Researcher: What is the target?

Modeller: It is an SDR family oxidoreductase from Xanthomonadaceae, possibly just one domain of the protein. The site spans helices, a strand and neighbouring loops.

Researcher: Here is the target sequence: MENATRALRQHRYTPPLRRDGRPVDAGWHRRAGRRLMHDDGVSHTSACRLAADVNVKGVLNVAAAVLPQMIKQHSGHVFNTSSIAGRKVFGQGFAVYSASKFAVTAFTEGLRMEVGKKHNIRVTSIQPGIVATELPAQTTSAEYQAMMAGYAGTVRMLDPMDIADTILFAAQAPSNVNIAEVFVLPIDQV

And this is the starting 66-residue minibinder: MAVFTPEQRERLRELIPEAVDELGDDFTVVPNPPFADGRVRIRVFKLDDDDPVLVAEVDLVLAKDQ

Folding the sequences together gives this model.
């Protein structure tokens, strides 16, 4: 008997655990004035600070949560999502976002060096270009929305499945093979 | 060895697109190698500046009982 029944009791399929108790944009319930919302020019610094906090602190917090068990079992694999913006500055309006993704890329490389040989843990940075996503407009910055509009009809974007296949490729490597970084772009993206 | 069965590959292909669609690039994926009992655990975390947010976890067994 597979563990599908136990897996269904986990968080994997339960958007209602997060959405049924709260509105879809619960994480964006900062309705105390427009300067707290993701806005194009006026709230750019606040939105950039929030994104940097989530990107940088988030990967540190996940590592802290999962590494103790991986160290005990002498095995594991962590995939941090960076970006093309974590290899080079992506473009105008993305300075803080790129800085945060550079930090993710650097942390991922440093972590790989610290836990690879010592604890037999693989660590991979996934660095996608532009991906066709279903992100709500209210949860994205004006710069992101302008970027997506600029790419519409000019770049055949990556599909989310392409990201999944990239992760699969790296995870399926032999356990002593750490594919350390995967930089994946749509062919139309320069 | 982190060789996934076809079922495990299909499960990952279900989880990651949902993470991309919901979270963009604000997530971390943690596939574990098989446990001693043959289970493979795949976890997806939403990045957060506080505690990690586990949004998906699947335990899959090796398909050797055919």
């Amino acid at each position: 008997m597979e563990n599908a029944t136990r897996a269904l009791r986990q968080h994997r399929y339960t958007p209602p655990l997060r959405r049924d108790g709260r509105p879809v944009d619960a994480g964006w319930h900062r309705r105390a004035g427009r300067r707290l919302m993701h806005d194009d020019g006026v709230s750019h610094t606040s939105a950039c600070r929030l994104a940097a906090d989530v990107n940088v602190k988030g990967v540190l917090n996940v590592a802290a949560a999962v590494l103790p068990q991986m160290i005990k079992q002498h095995s594991g694999h962590v995939f941090n999502t960076s970006s093309i913006a974590g290899r080079k500055v992506f473009g105008q309006g993305f300075a803080v976002y790129s800085a945060s993704k550079f930090a993710v890329t650097a942390f991922t490389e440093g972590l790989r060096m610290e836990v690879g040989k010592k604890h037999n843990i693989r660590v991979t940075s996934i660095q996608p270009g532009i991906v066709a996503t279903e992100l709500p407009a209210q949860t994205t910055s004006a710069e992101y929305q302008a970027m997506m509009a600029g790419y519409a009809g000019t770049v055949r974007m990556l599909d989310p499945m392409d990201i999944a296949d990239t992760i699969l490729f790296a995870a399926q490597a032999p356990s002593n093979v750490n594919i350390a970084e995967v930089f994946v772009l749509p062919i139309d993206q320069v | 060895m982190a060789v996934f069965t076809p079922e495990q590959r299909e499960r990952l292909r279900e989880l990651i697109p949902e993470a991309v669609d919901e979270l963009g690039d604000d997530f971390t994926v943690v596939p574990n190698p098989p446990f001693a009992d043959g289970r493979v655990r795949i976890r997806v975390f939403k990045l957060d500046d506080d505690d990690p947010v586990l949004v998906a976890e699947v335990d899959l067994v090796l398909a050797k009982d055919q």

How do they meet?

Modeller: The binder's first helix lies against the target's Pro160 to Leu168 stretch, its first strand runs beside target Phe79, and a later loop reaches target Asn61. All structures and binding outcomes here are computed, not measured.

Researcher: What does p.Phe27Ser/p.Phe45Tyr do in the first round?

Modeller: Predicted binding is reduced. Binder Phe27 starts with a backbone hydrogen bond to target Thr81, and Phe45 rests on target Val62 and Val66. The variant has no reliable placement. Removing one ring or adding a hydroxyl near those valines could be costly, but the effects cannot be separated.

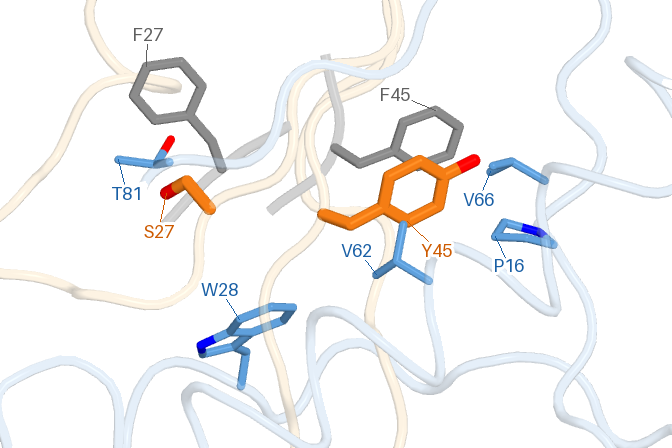
Binder p.Phe27Ser/p.Phe45Tyr, with old side chains gray, new ones orange, and target residues including Val62, Val66 and Thr81 blue. Only one of the repeated predictions is pictured each time, with dashes for its possible hydrogen bonds; the text follows the consensus of the predictions, so the two can differ.

Researcher: And p.Lys46Arg, on the binder's second strand?

Modeller: Predicted binding is unchanged. Lysine has no consistent target contact, and arginine only grazes target Gly27 and His29 as the pose shifts. The starting design remains the running best.

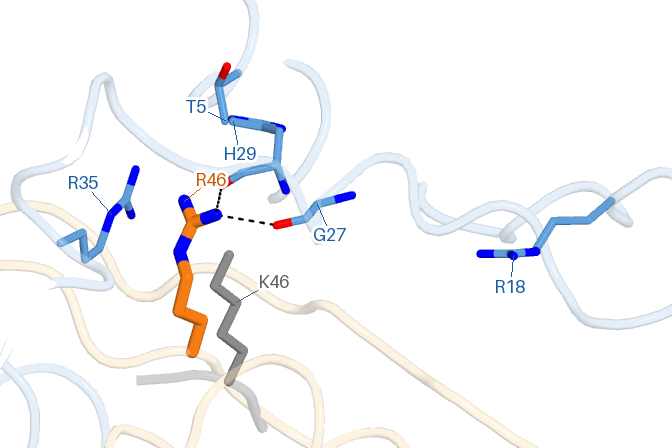
Binder p.Lys46Arg with target Gly27 and His29.

Researcher: What about p.Leu12Asp/p.Leu15Phe, in the first helix?

Modeller: Predicted affinity decreases sharply. Binder Leu12 sits against target Leu168, while Leu15 merely brushes target Arg12 and Tyr13. The variant's position is uncertain. A charge beside a leucine is a plausible cause, though the bulkier phenylalanine may contribute.

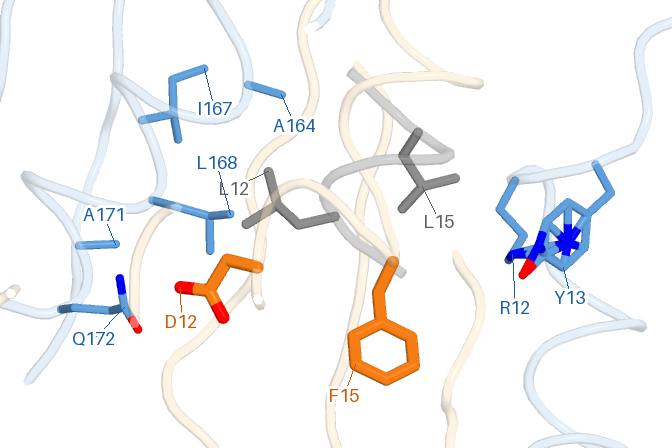
Binder p.Leu12Asp/p.Leu15Phe, laid onto the earlier pose, with target Arg12, Tyr13 and Leu168.

Researcher: How does p.Arg13Asn fare?

Modeller: Predicted binding is reduced. The arginine lies against target Met161 and Leu168 and forms a salt bridge with Asp165. No dependable pose emerges with asparagine, which is probably too short and lacks the charge to do those jobs.

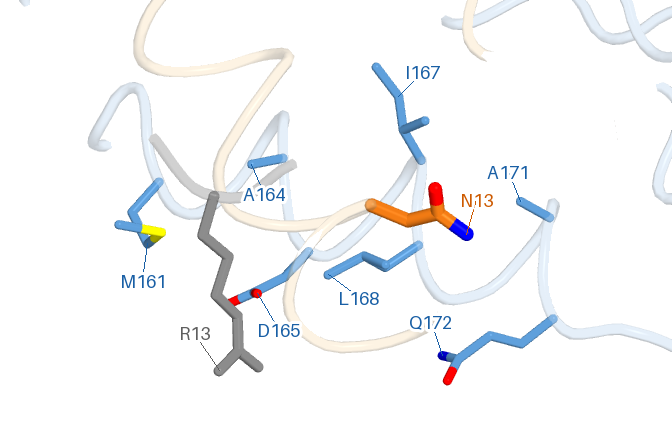
Binder p.Arg13Asn, laid onto the earlier pose, with target Met161, Asp165 and Leu168.

Researcher: And p.Arg39His, in a loop?

Modeller: Predicted binding stays level. Neither side chain makes lasting contact with the target, so the starting design stands.

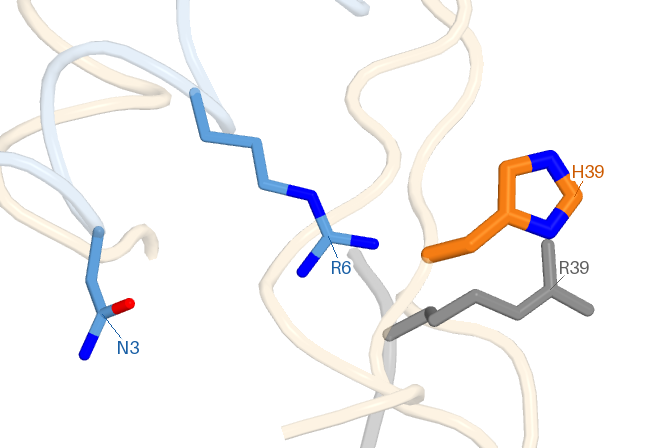
Binder p.Arg39His with target Asn3 and Arg6.

Researcher: What happens with p.Pro31Ile, on the first strand?

Modeller: Predicted affinity increases greatly, making this the running best. Proline rests on target His77 and Phe79. Isoleucine keeps those contacts, reaches target Ala171 and forms a backbone-to-backbone hydrogen bond with His77. Unlike proline, it has a backbone NH to donate, which probably extends the strand pairing. The pose shifts too, bringing binder Val29 against target Phe79 and moving Pro33 from target Gly76 to Met70.

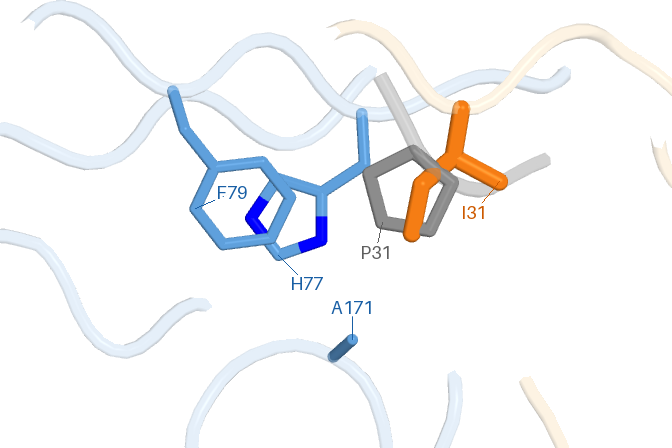
Binder p.Pro31Ile with target His77, Phe79 and Ala171.

Researcher: Building on that, what does p.Ala2Asp/p.Glu18Lys do?

Modeller: Predicted binding is improved, and both edits join the running best. Binder position 2 only skims target Ala171 and Gln172 before and after, and position 18 has no stable contact with either side chain in this round. The contacts do not explain the gain, and neither edit can be credited alone.

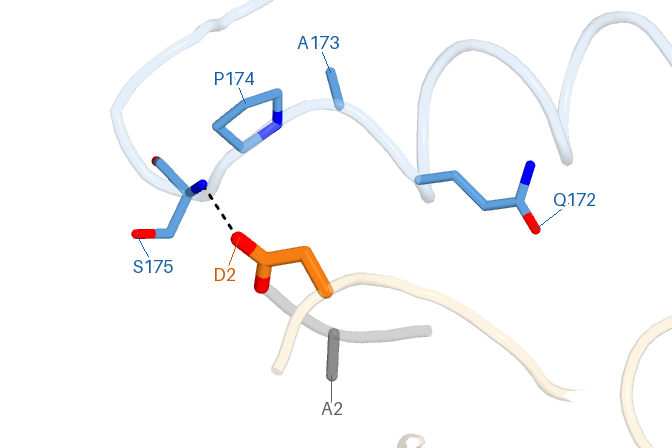
Binder p.Ala2Asp with target Gln172, Ala173, Pro174 and Ser175.

Researcher: What about the loop edit p.Asp50Trp?

Modeller: There is no change in predicted binding. Aspartate's backbone hydrogen bond with target Asn61 disappears, and tryptophan makes only glancing contact with target Arg31 and Asn61. That bond seems dispensable, but the edit is not kept.

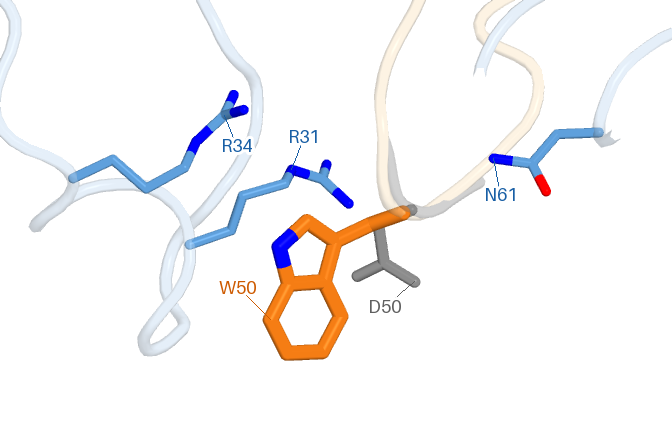
Binder p.Asp50Trp, with the old binder laid onto the new pose, and target Arg31, Arg34 and Asn61.

Researcher: And p.Pro17Ala, within the first helix?

Modeller: Predicted affinity increases, so it enters the running best. Alanine keeps proline's contacts with target Pro160 and Met161 but gives up Ala164. The pose shifts: binder Arg13 now presses against target Asp165, Ile16 reaches target Leu168, and Asp21 gains a backbone-to-backbone hydrogen bond with target Glu134, though Asp48 loses its bond to target Asn61. Proline disrupts a helix's hydrogen bonding, so alanine may let this one sit better.

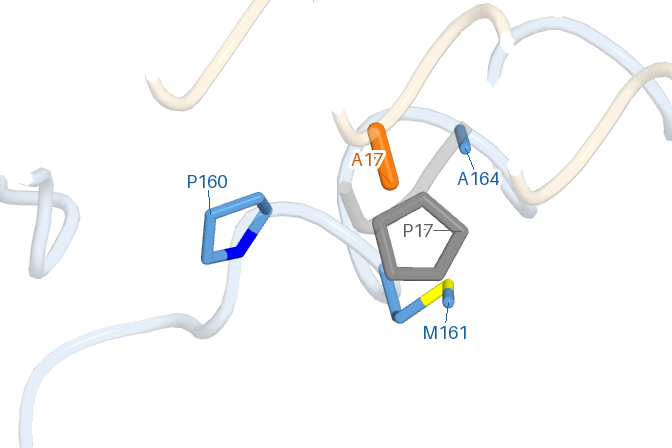
Binder p.Pro17Ala with target Pro160, Met161 and Ala164.

Researcher: What does p.Leu23Pro do, further along that helix?

Modeller: Predicted affinity decreases. Leucine lightly touches target Trp28 and Leu135, whereas proline settles on Pro136. Meanwhile binder Asp25 loses its packing and backbone hydrogen bond with target Lys101, and Phe45 leaves target Val66. Proline may distort the helix end and displace the following loop.

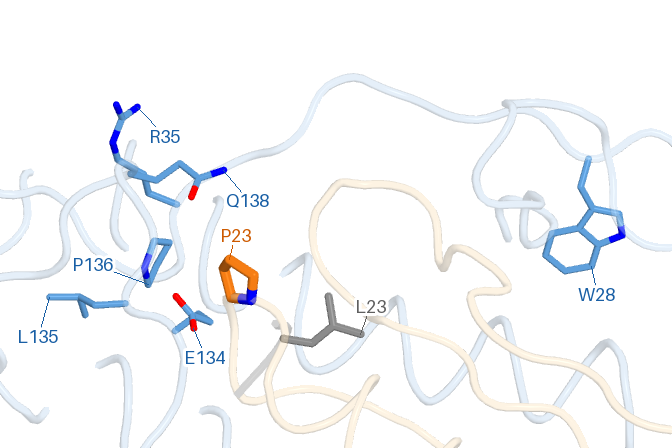
Binder p.Leu23Pro with target Trp28, Leu135 and Pro136.

Researcher: How about p.Lys46Glu?

Modeller: Predicted binding is unchanged. Lysine by now grazes target Ala32 to Arg34, while glutamate forms salt bridges with target Arg30 and Arg34. Other contacts appear, and binder Phe27 stops packing against target Thr81. Exposed salt bridges often add little, which may explain why either charge is tolerated. Lysine stays.

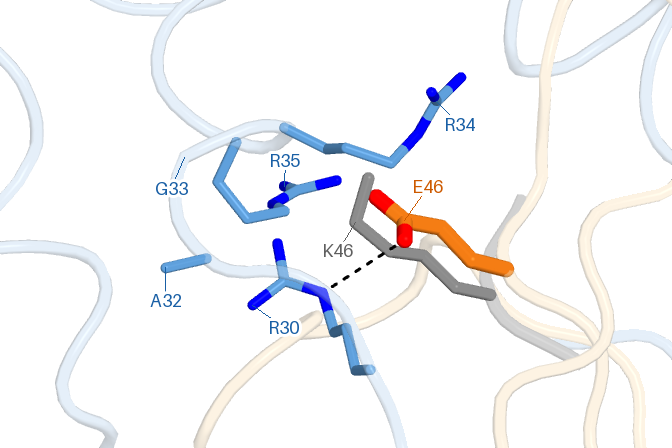
Binder p.Lys46Glu with target Arg30 and Arg34.

Researcher: And p.Asp50Pro?

Modeller: Predicted affinity holds steady, and aspartate stays. Proline retains the backbone hydrogen bond with target Asn61, and binder Asp48 regains one, while some packing is lost elsewhere. Together with the tryptophan result, this suggests the side chain matters little here.

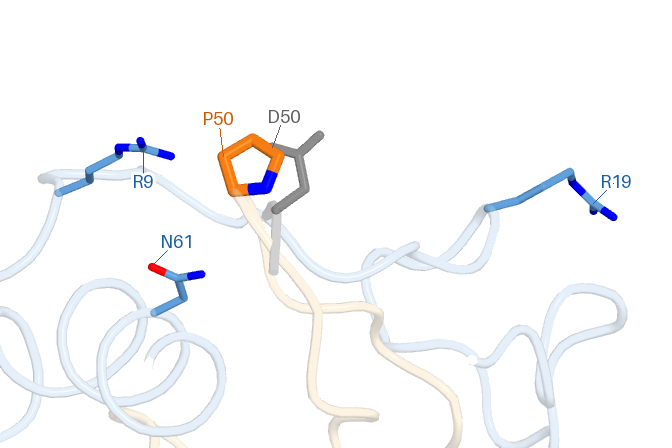
Binder p.Asp50Pro with target Asn61.

Researcher: What comes of p.Arg13Lys?

Modeller: Predicted binding is unchanged, so arginine remains. Lysine preserves the salt bridge with target Asp165 and the contacts with Met161 and Leu168, adding Ala164, although binder Leu12 and Ile16 slip off Leu168 as the pose shifts. Set beside asparagine, this suggests that a long, positive side chain is what counts.

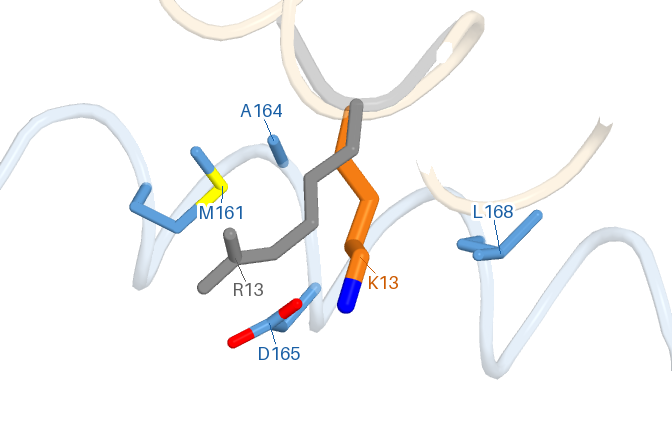
Binder p.Arg13Lys with target Met161, Ala164, Asp165 and Leu168.

Researcher: What about p.Asp49Ile?

Modeller: The round leaves predicted binding unchanged. Aspartate touches target Asp53, Val54 and Lys57, with its charge close to the like charge of Asp53. Isoleucine removes that pairing, still touches Asp53 and gains a backbone hydrogen bond with target Asn61, but loses Val54 and Lys57. Gains and losses may cancel, and the edit is dropped.

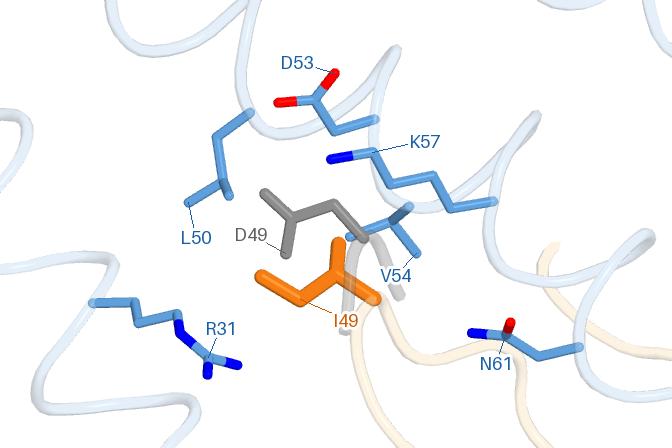
Binder p.Asp49Ile with target Asp53, Val54, Lys57 and Asn61.

Researcher: And p.Asn32Ser, just past the first strand?

Modeller: Predicted affinity is about the same. Neither residue engages the target consistently, and asparagine stays.

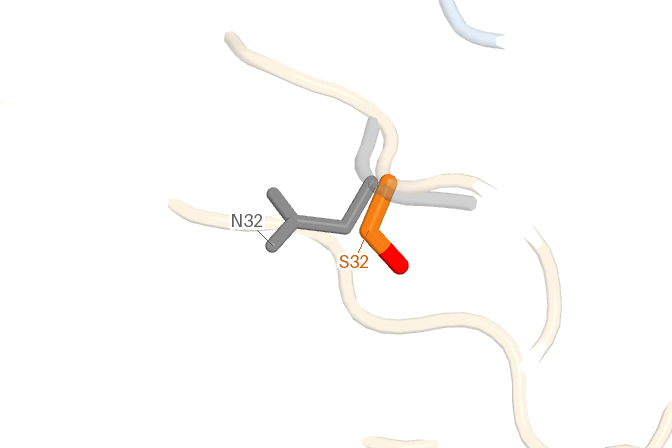
Binder p.Asn32Ser, with no target residue close enough to draw.

Researcher: How does p.Thr28Ser fare, within that strand?

Modeller: Predicted binding is unchanged, and threonine stays. Serine keeps the hydrogen bond with target Asn80 but loses the contact with Val62 as the pose shifts. Threonine's extra methyl therefore seems optional.

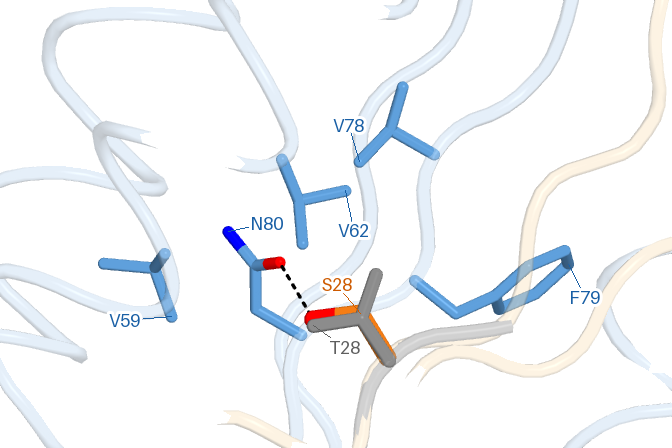
Binder p.Thr28Ser with target Val62 and Asn80.

Researcher: And p.Glu7Ser, early in the first helix?

Modeller: Predicted binding again stays level. Neither residue has a persistent target contact, and the running best is untouched.

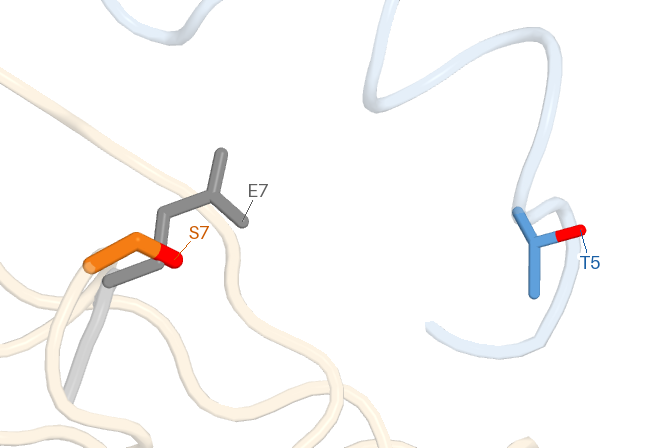
Binder p.Glu7Ser with target Thr5.

Researcher: Which design is best overall?

Modeller: The one carrying p.Ala2Asp/p.Pro17Ala/p.Glu18Lys/p.Pro31Ile. Its predicted binding is greatly improved over the start, and its interface is modelled with confidence.

Its sequence is: MDVFTPEQRERLRELIAKAVDELGDDFTVVINPPFADGRVRIRVFKLDDDDPVLVAEVDLVLAKDQ

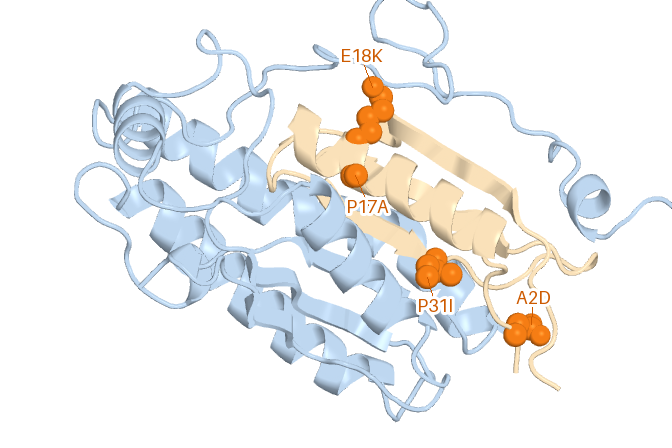
The whole final complex, with the target pale blue, the binder pale orange and the side chains that differ from the start as orange spheres.

Researcher: So what does this target want from a binder?

Modeller: The predictions favor a helix that covers target Leu168 with nonpolar side chains, here binder Leu12 and Ile16. They favor arginine or lysine at binder position 13, opposite target Asp165, and alanine over proline at 17.

They also favor a strand paired with target His77 to Thr81, with nonpolar Val29 and Ile31 against target Phe79 and a backbone NH available at 31. Threonine or serine at 28 can bond with target Asn80. Binder Asp25 pairs with target Lys101, and Phe45 covers target Val62 and Val66, though neither is edited alone.

Binder positions 7, 32, 39, 46, 49 and 50 tolerate the replacements tried, and new contacts there bring no predicted gain. The things to avoid are proline at 17, 23 or 31, a short neutral side chain at 13, and the paired edits p.Leu12Asp/p.Leu15Phe and p.Phe27Ser/p.Phe45Tyr.